The binder, a nanobody, covered a surface of the Algoriphagus nucleoside-triphosphatase made of a partly hydrophobic loop, neighbouring strands and flanking helices. All structures and binding outcomes here were computed, not measured.

Target: MGTDKSLRVVILTGEKRAGKTTWLQKHKSDSAGFLSPFILEKRNFLLIPNQIAIPMEELGGSLKVGKYSFSNQSFERVESHVRNQFDEPELIFDEIGPLEFKGEGFAELLRYTLQNYSGKLVIVLRSGIVEEAIETFQLDRFPLTVIDFEQLKNSDETDLNF

Starting binder: QVQLVESGGGLVQAGGSLRLSCVVSGSTIIGNTVGWYRQAPGKQRELVAAIIINDIAVYVDSVKGRFTISKDNAKKTVYLQMNSLKPEDTADYFCNLRLPSPPREYVWGQGTQVTVSS

Folding the sequences together gives this model.
Amino acid sequence: MGTDKSLRVVILTGEKRAGKTTWLQKHKSDSAGFLSPFILEKRNFLLIPNQIAIPMEELGGSLKVGKYSFSNQSFERVESHVRNQFDEPELIFDEIGPLEFKGEGFAELLRYTLQNYSGKLVIVLRSGIVEEAIETFQLDRFPLTVIDFEQLKNSDETDLNF
Amino acid sequence: QVQLVESGGGLVQAGGSLRLSCVVSGSTIIGNTVGWYRQAPGKQRELVAAIIINDIAVYVDSVKGRFTISKDNAKKTVYLQMNSLKPEDTADYFCNLRLPSPPREYVWGQGTQVTVSS
């Protein structure tokens, strides 16, 4: 008993529009998980390494505040993709934010991943919400590293190590 | 002035193939995001495929494995090879280029019609 889970959590944090997703597209496109790049006119989920783009829907007019669009096939498609990647050494969730703190979006996927995945989980967060994310998902129960994107961008480091 | 001119559309039977071309004038395509959108009658315009940073090709789920985007930087031409065409691929296909300088406008071609009959 007492054997550690091999799950390691890395938080990649930085300011809004600091270039985190662009850096991940350049350096981690062969990894697993999803990114959220702006492609042409729309933000997308980009499933990696497959390079499948899922344009985010701009839906008002769902039940309350666009909840129909958030419970749509887009989130389910991303979840299906990620759940088939638990044998990969690294998963990238770009990005997690306030929607997930309310139990929406990828919150259930993230909780499932924390329970069942045994590799390196990279969670991309804007600066200013890191402590709330750690508290909400109790990320400090795992080996946890917080990487400031400004330091990463200015180094030759391409591995998101602890 | 940046202009995009599409060609290669037409009528094809289901299961067939077409190759679309988009010739760009007035700008380089090196380092710029270029791509293809389509619009079926009564539908919103949707992304099909794009070449993004590091010349990585990306595709929407419905065309992955059937369509291939490519480019020739010297000819300033973007291509879309469409195989295993289905009736639901019927649409006007538009080439698009994202300009790098503010206000970061998008340049569209006039489109080329693809019709896939059953």

Numbering is sequential along each chain, not by an antibody scheme. Initially, the binder's Thr33, Tyr37, Asn96 and Tyr106 surrounded Leu40 of the target loop, and its Tyr59 paired backbone to backbone with target Gln51 and Ala53.

Trial 1 put valine in place of Ile53 and glutamate in place of Tyr106; predicted affinity decreased sharply from the start. Ile53 in CDR2 had touched target Gln25, and Tyr106 in CDR3 target Leu40 and Glu41. The variant could not be reliably placed, leaving the cause unclear.

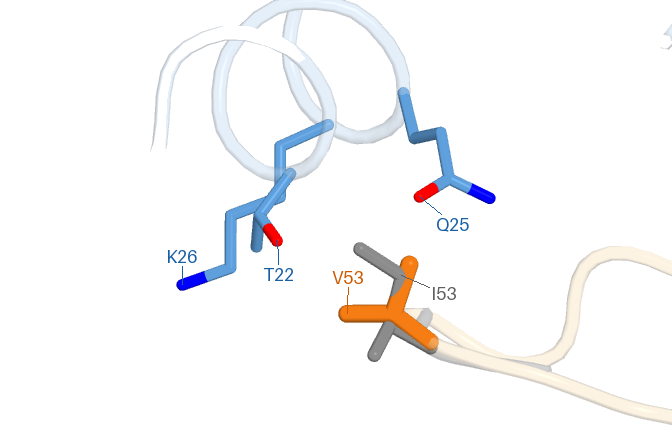
Valine (orange) in place of Ile53 (gray), overlaid on the earlier pose near target Thr22, Gln25 and Lys26 (blue). The close-ups each come from a single predicted structure, whose polar contacts are dashed; only those that persist from model to model count as bonds in the text.

Carrying arginine in place of both Ile53 and Tyr106, the binder in trial 2 formed a much weaker modelled interaction. Arginine could in principle pair with target Glu41, but no dependable complex emerged.

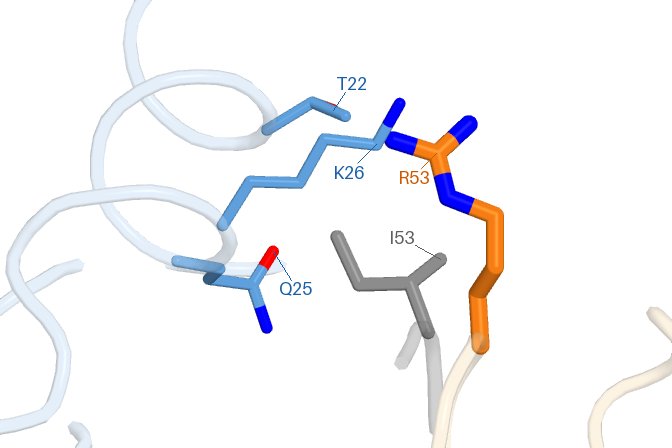
Arginine replacing Ile53, overlaid near target Gln25 and Lys26.

According to the model, histidine in place of Gly35 and leucine in place of Tyr59 greatly decreased binding in trial 3. Gly35 in CDR1 had grazed target Leu40, so a side chain might crowd it, though the pose was uncertain and the swap at strand-pairing Tyr59 may have contributed.

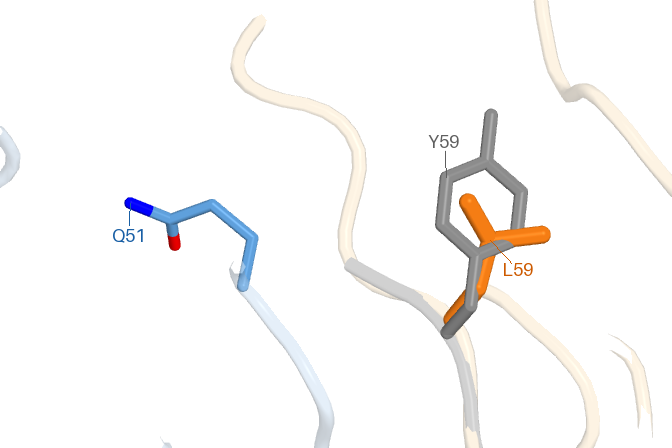
Leucine replacing Tyr59, overlaid near target Gln51.

Trial 4, with glycine in place of Asn54 and asparagine in place of Tyr106, showed a gain in predicted affinity and became the working design. Gly54 lost a marginal contact with target Lys26. Asn106 gave up the ring's packing but kept the hydrogen bond to target Leu40's backbone. Binder Arg98 now lay against target Phe38 and Leu40, perhaps using the freed space.

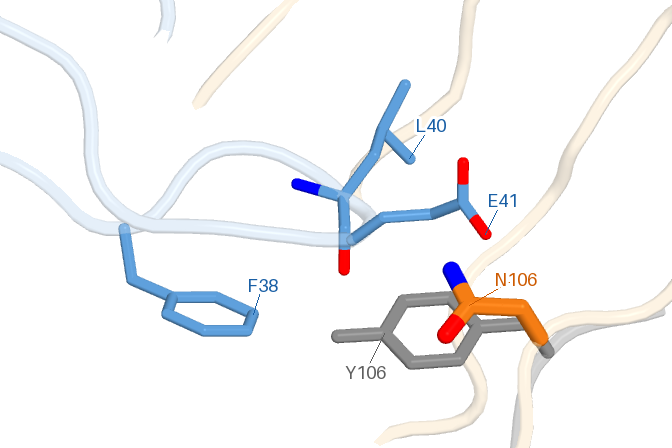
Asparagine replacing Tyr106, near target Phe38, Leu40 and Glu41.

Introduced in trial 5, valine in place of Ile53 and lysine in place of Asn96 severely compromised computed affinity. Ile53 had been resting on target Thr22 and Lys26, and Asn96 in CDR3 skimming target Leu40. Without a credible pose, neither swap could be singled out.

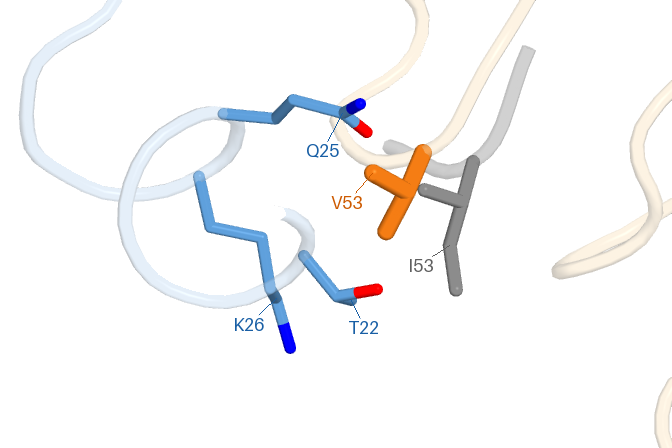
Valine replacing Ile53, near target Thr22 and Lys26.

In trial 6, with glutamine in place of Thr33 and leucine in place of Ile56, predicted affinity increased. Gln33 in CDR1 still touched target Leu40 and added hydrogen bonds to the Phe38 and Leu40 backbone, plausibly through its longer reach. Leu56 in CDR2 kept target Gln51 and also reached Ser29. Both swaps were carried forward.

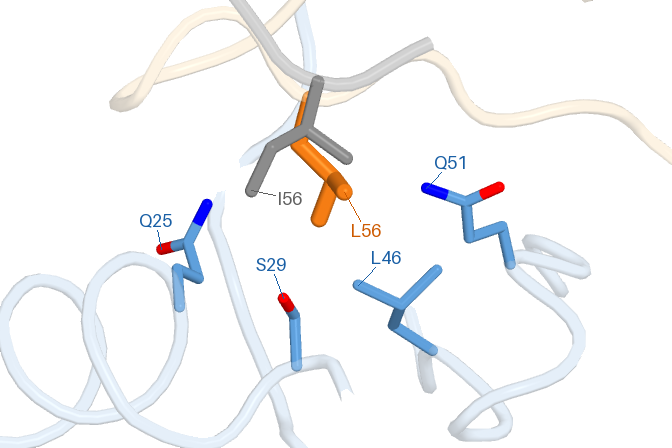
Leucine replacing Ile56, near target Ser29 and Gln51.

With leucine in place of Val34 and glutamine in place of Val58, trial 7 gave a far weaker modelled interaction than the working design. Val34 had only brushed target Leu40, whereas Val58 in CDR2 sat against target Leu46, Gln51 and Ala53. A polar amide may suit that largely apolar patch poorly, but placement was unreliable.

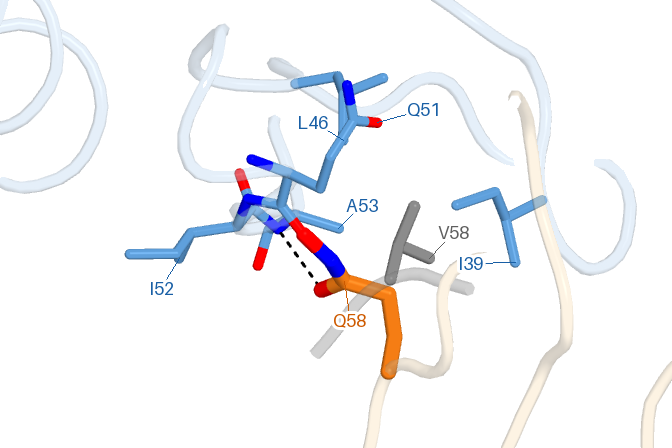
Glutamine replacing Val58, near target Leu46, Gln51 and Ala53.

In trial 8, proline in place of Ile53 and glutamate in place of Arg104 increased modelled binding, and both joined the working design. Position 53 went from glancing contacts with the target helix to a backbone hydrogen bond with its Gln25, which binder Ile52 now touched too. Proline may have steadied CDR2. Position 104 made no lasting contact before or after, though its charge reversal could have mattered.

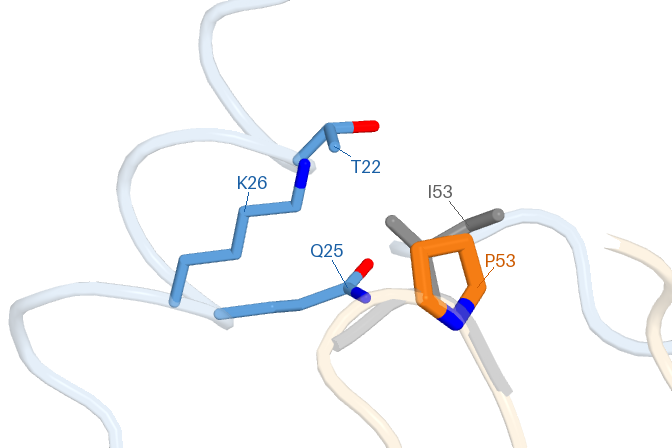
Proline replacing Ile53, near target Thr22, Gln25 and Lys26.

Trial 9, with isoleucine in place of Gly35 and histidine in place of Val58, showed a large loss in predicted affinity. Added bulk beside target Leu40, or against target Leu46 and Ala53, might explain why the complex was poorly defined.

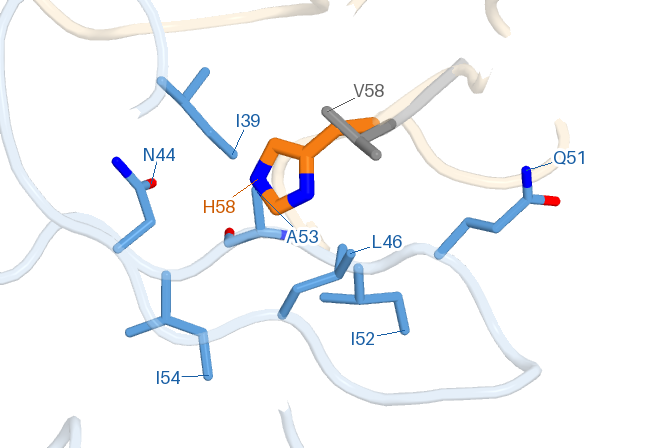
Histidine replacing Val58, overlaid near target Ile39, Leu46 and Ala53.

Introduced in trial 10, glutamine in place of Gly54 and leucine in place of Val58 badly compromised expected affinity. Both enlarged residues facing the target, near Lys26 and Leu46 respectively, but no trustworthy structure showed which mattered.

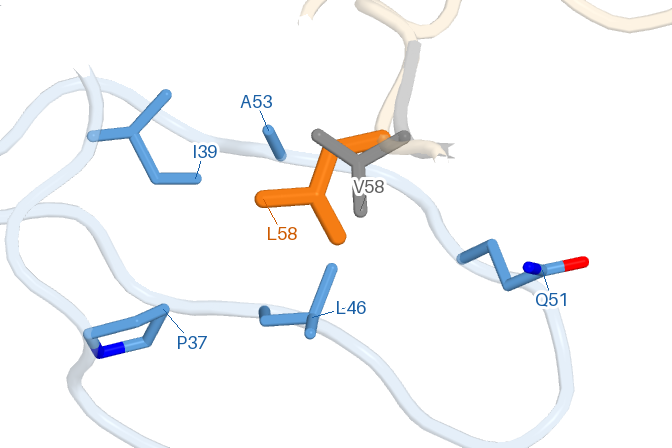
Leucine replacing Val58, overlaid near target Ile39, Leu46 and Ala53.

With tryptophan in place of Gln33 and methionine in place of Gly35, predicted affinity decreased steeply in trial 11. The binding mode was unresolved; lost glutamine hydrogen bonds and crowding around target Leu40 were both plausible causes.

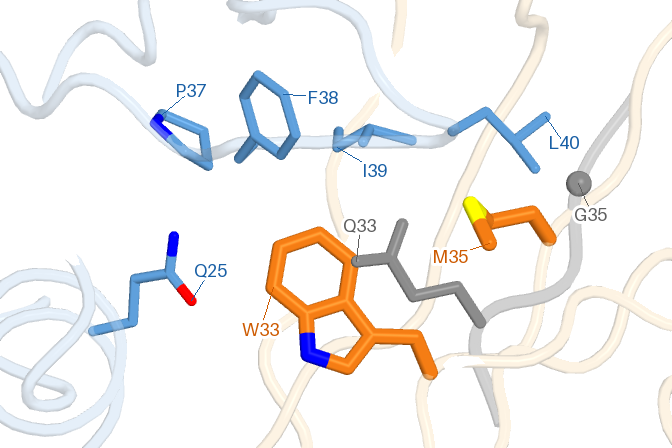
Tryptophan and methionine replacing Gln33 and Gly35, near target Phe38 and Leu40.

Carrying alanine in place of Gly54 and leucine in place of Asn106, the binder in trial 12 roughly matched the working design in modelled strength. Ala54 met target Lys26, while Leu106 traded a hydrogen bond for packing against target Leu40 and Glu41. Gains and losses may have cancelled, and neither swap was kept.

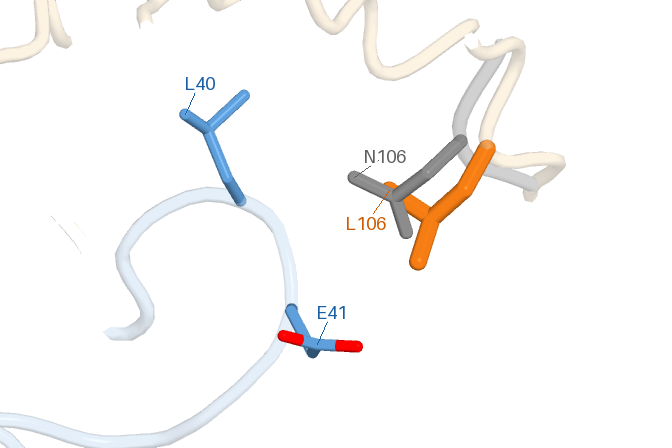
Leucine replacing Asn106, near target Leu40 and Glu41.

According to the model, arginine in place of Gln33 and lysine in place of Arg98 greatly decreased binding in trial 13. Lys98 preserved its predecessor's contacts, but Arg33 bonded only to target Phe38. Binder Tyr37 and Asn106 also lost their hydrogen bonds, suggesting a loosened hold on the target loop's backbone.

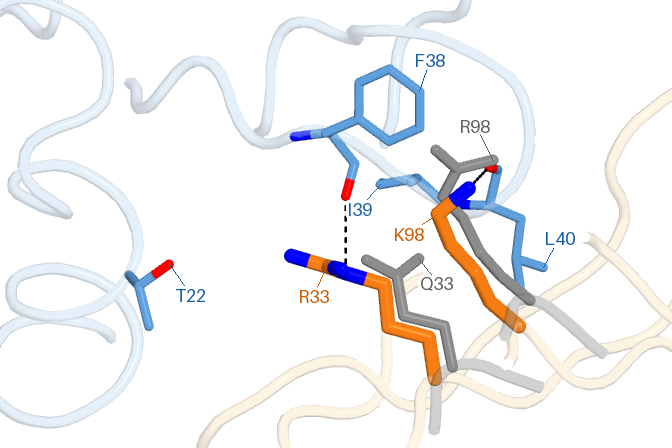
Lysine and arginine replacing Arg98 and Gln33, near target Phe38 and Leu40.

Trial 14, with isoleucine in place of Gln33 and tyrosine in place of Leu56, showed a large loss in computed affinity. Isoleucine's side chain cannot hydrogen-bond to the target loop, and tyrosine may be too large between target Ser29 and Gln51, although no reliable pose confirmed either explanation.

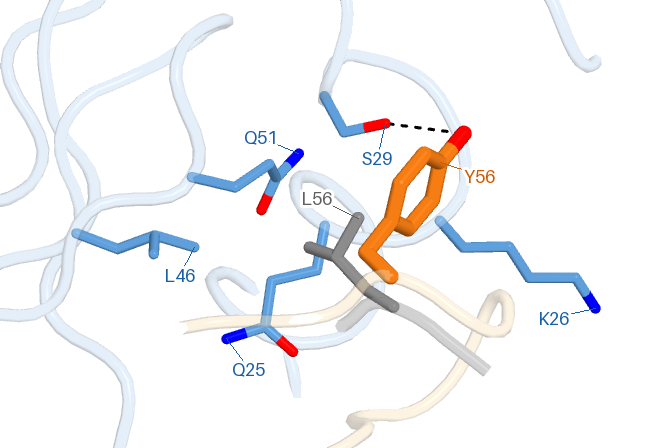
Tyrosine replacing Leu56, near target Ser29 and Gln51.

Introduced in trial 15, proline in place of Tyr59 and arginine in place of Asn96 severely compromised predicted affinity. Proline, which lacks a backbone NH, kept the pairing with target Ala53 but lost that with Gln51. Arg96 gained a salt bridge to target Glu41, while binder Tyr37 and Pro53 lost their hydrogen bonds.

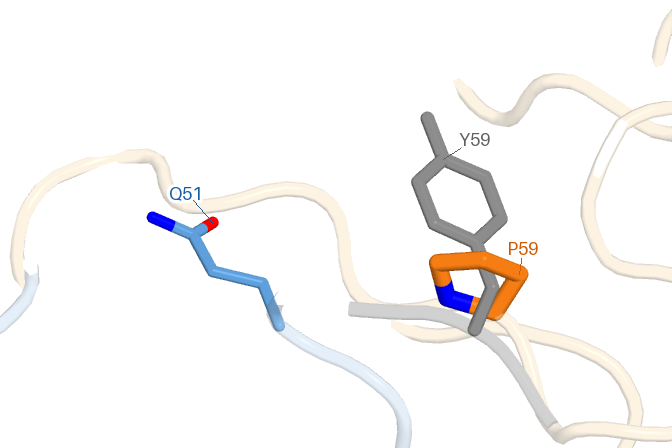
Proline replacing Tyr59, near target Gln51.

In trial 16, with isoleucine in place of Val58 and lysine in place of Asn96, expected affinity decreased. Ile58 additionally reached target Ile39, and Lys96 formed a salt bridge with target Glu41. These gains apparently did not offset the hydrogen bonds lost between binder Tyr37 and Asn106 and the target loop.

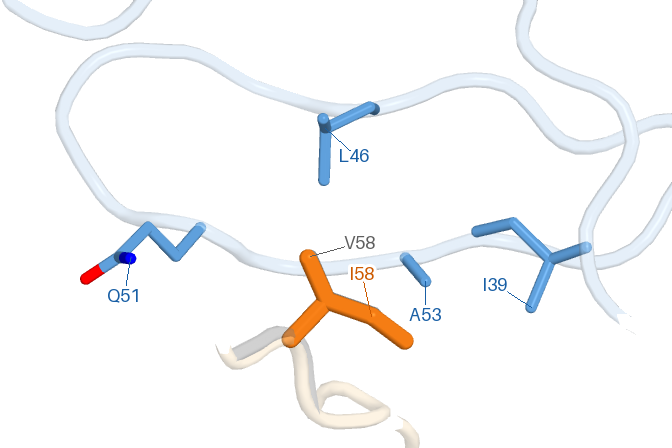
Isoleucine replacing Val58, near target Ile39, Leu46 and Ala53.

Carrying leucine in place of its own Ile52 and isoleucine in place of Val58, the binder in trial 17 formed a weaker modelled interaction. Leu52 lost target Pro37, and Ile58 exchanged target Ala53 for Ile39. Binder Gln44 gained a hydrogen bond to target Glu58, but binder Tyr37 and Arg98 lost theirs to the loop, suggesting that even conservative swaps shifted the fit.

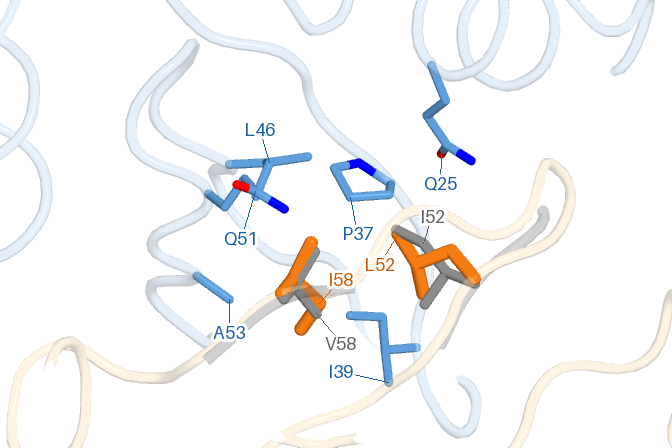
Isoleucine and leucine replacing binder Val58 and Ile52, near target Pro37, Ile39 and Leu46.

In trial 18, aspartate in place of Gly35 and serine in place of Gly54 greatly decreased modelled binding. The complex was too uncertain to interpret, but since alanine had been accommodated beside target Lys26, a charge next to hydrophobic target Leu40 seemed the likelier cause.

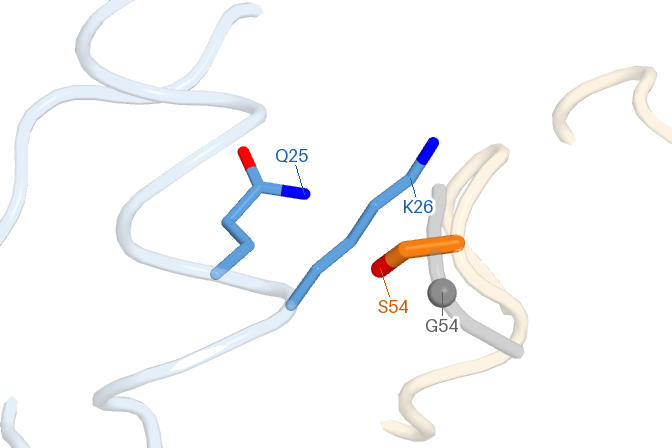
Serine replacing Gly54, overlaid near target Gln25 and Lys26.

The best design was that of trial 8, predicted to bind far better than the start. It carried Gln33, Pro53, Gly54, Leu56, Glu104 and Asn106.

Final binder: QVQLVESGGGLVQAGGSLRLSCVVSGSTIIGNQVGWYRQAPGKQRELVAAIIPGDLAVYVDSVKGRFTISKDNAKKTVYLQMNSLKPEDTADYFCNLRLPSPPEENVWGQGTQVTVSS

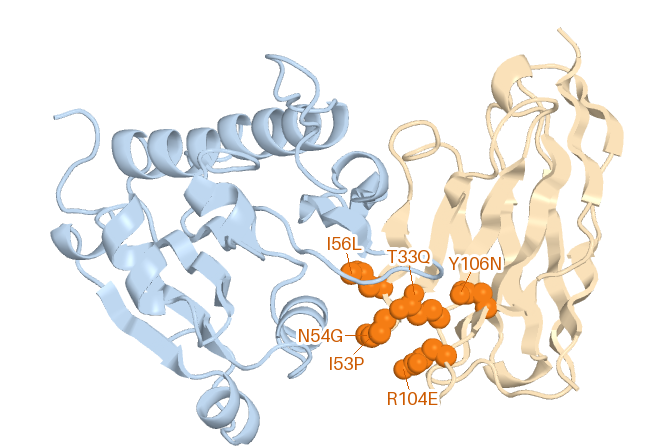
The final complex, with the target pale blue, the binder pale orange and changed side chains as orange spheres.

Overall, the predictions favored a binder that surrounded target Leu40 and hydrogen-bonded to the backbone from Phe38 to Glu41, using amides at binder positions 33 and 106 together with Tyr37 and Arg98. Along the target strands, they favored an intact backbone NH at binder position 59, compact valine at 58 and aliphatic leucine at 56; beside the helix, binder Ile52, Pro53 and a small residue at 54. Salt bridges from binder Arg45 and Asp61 to target Glu41 and Arg77 persisted from the start.

The predictions disfavored bulk or charge at binder position 35, larger residues at 58, positive charge at 96, proline at 59 and replacement of Gln33. Because swaps came in pairs, each preference remained an inference, but extra packing or a new salt bridge repeatedly failed to compensate when backbone hydrogen bonds were lost.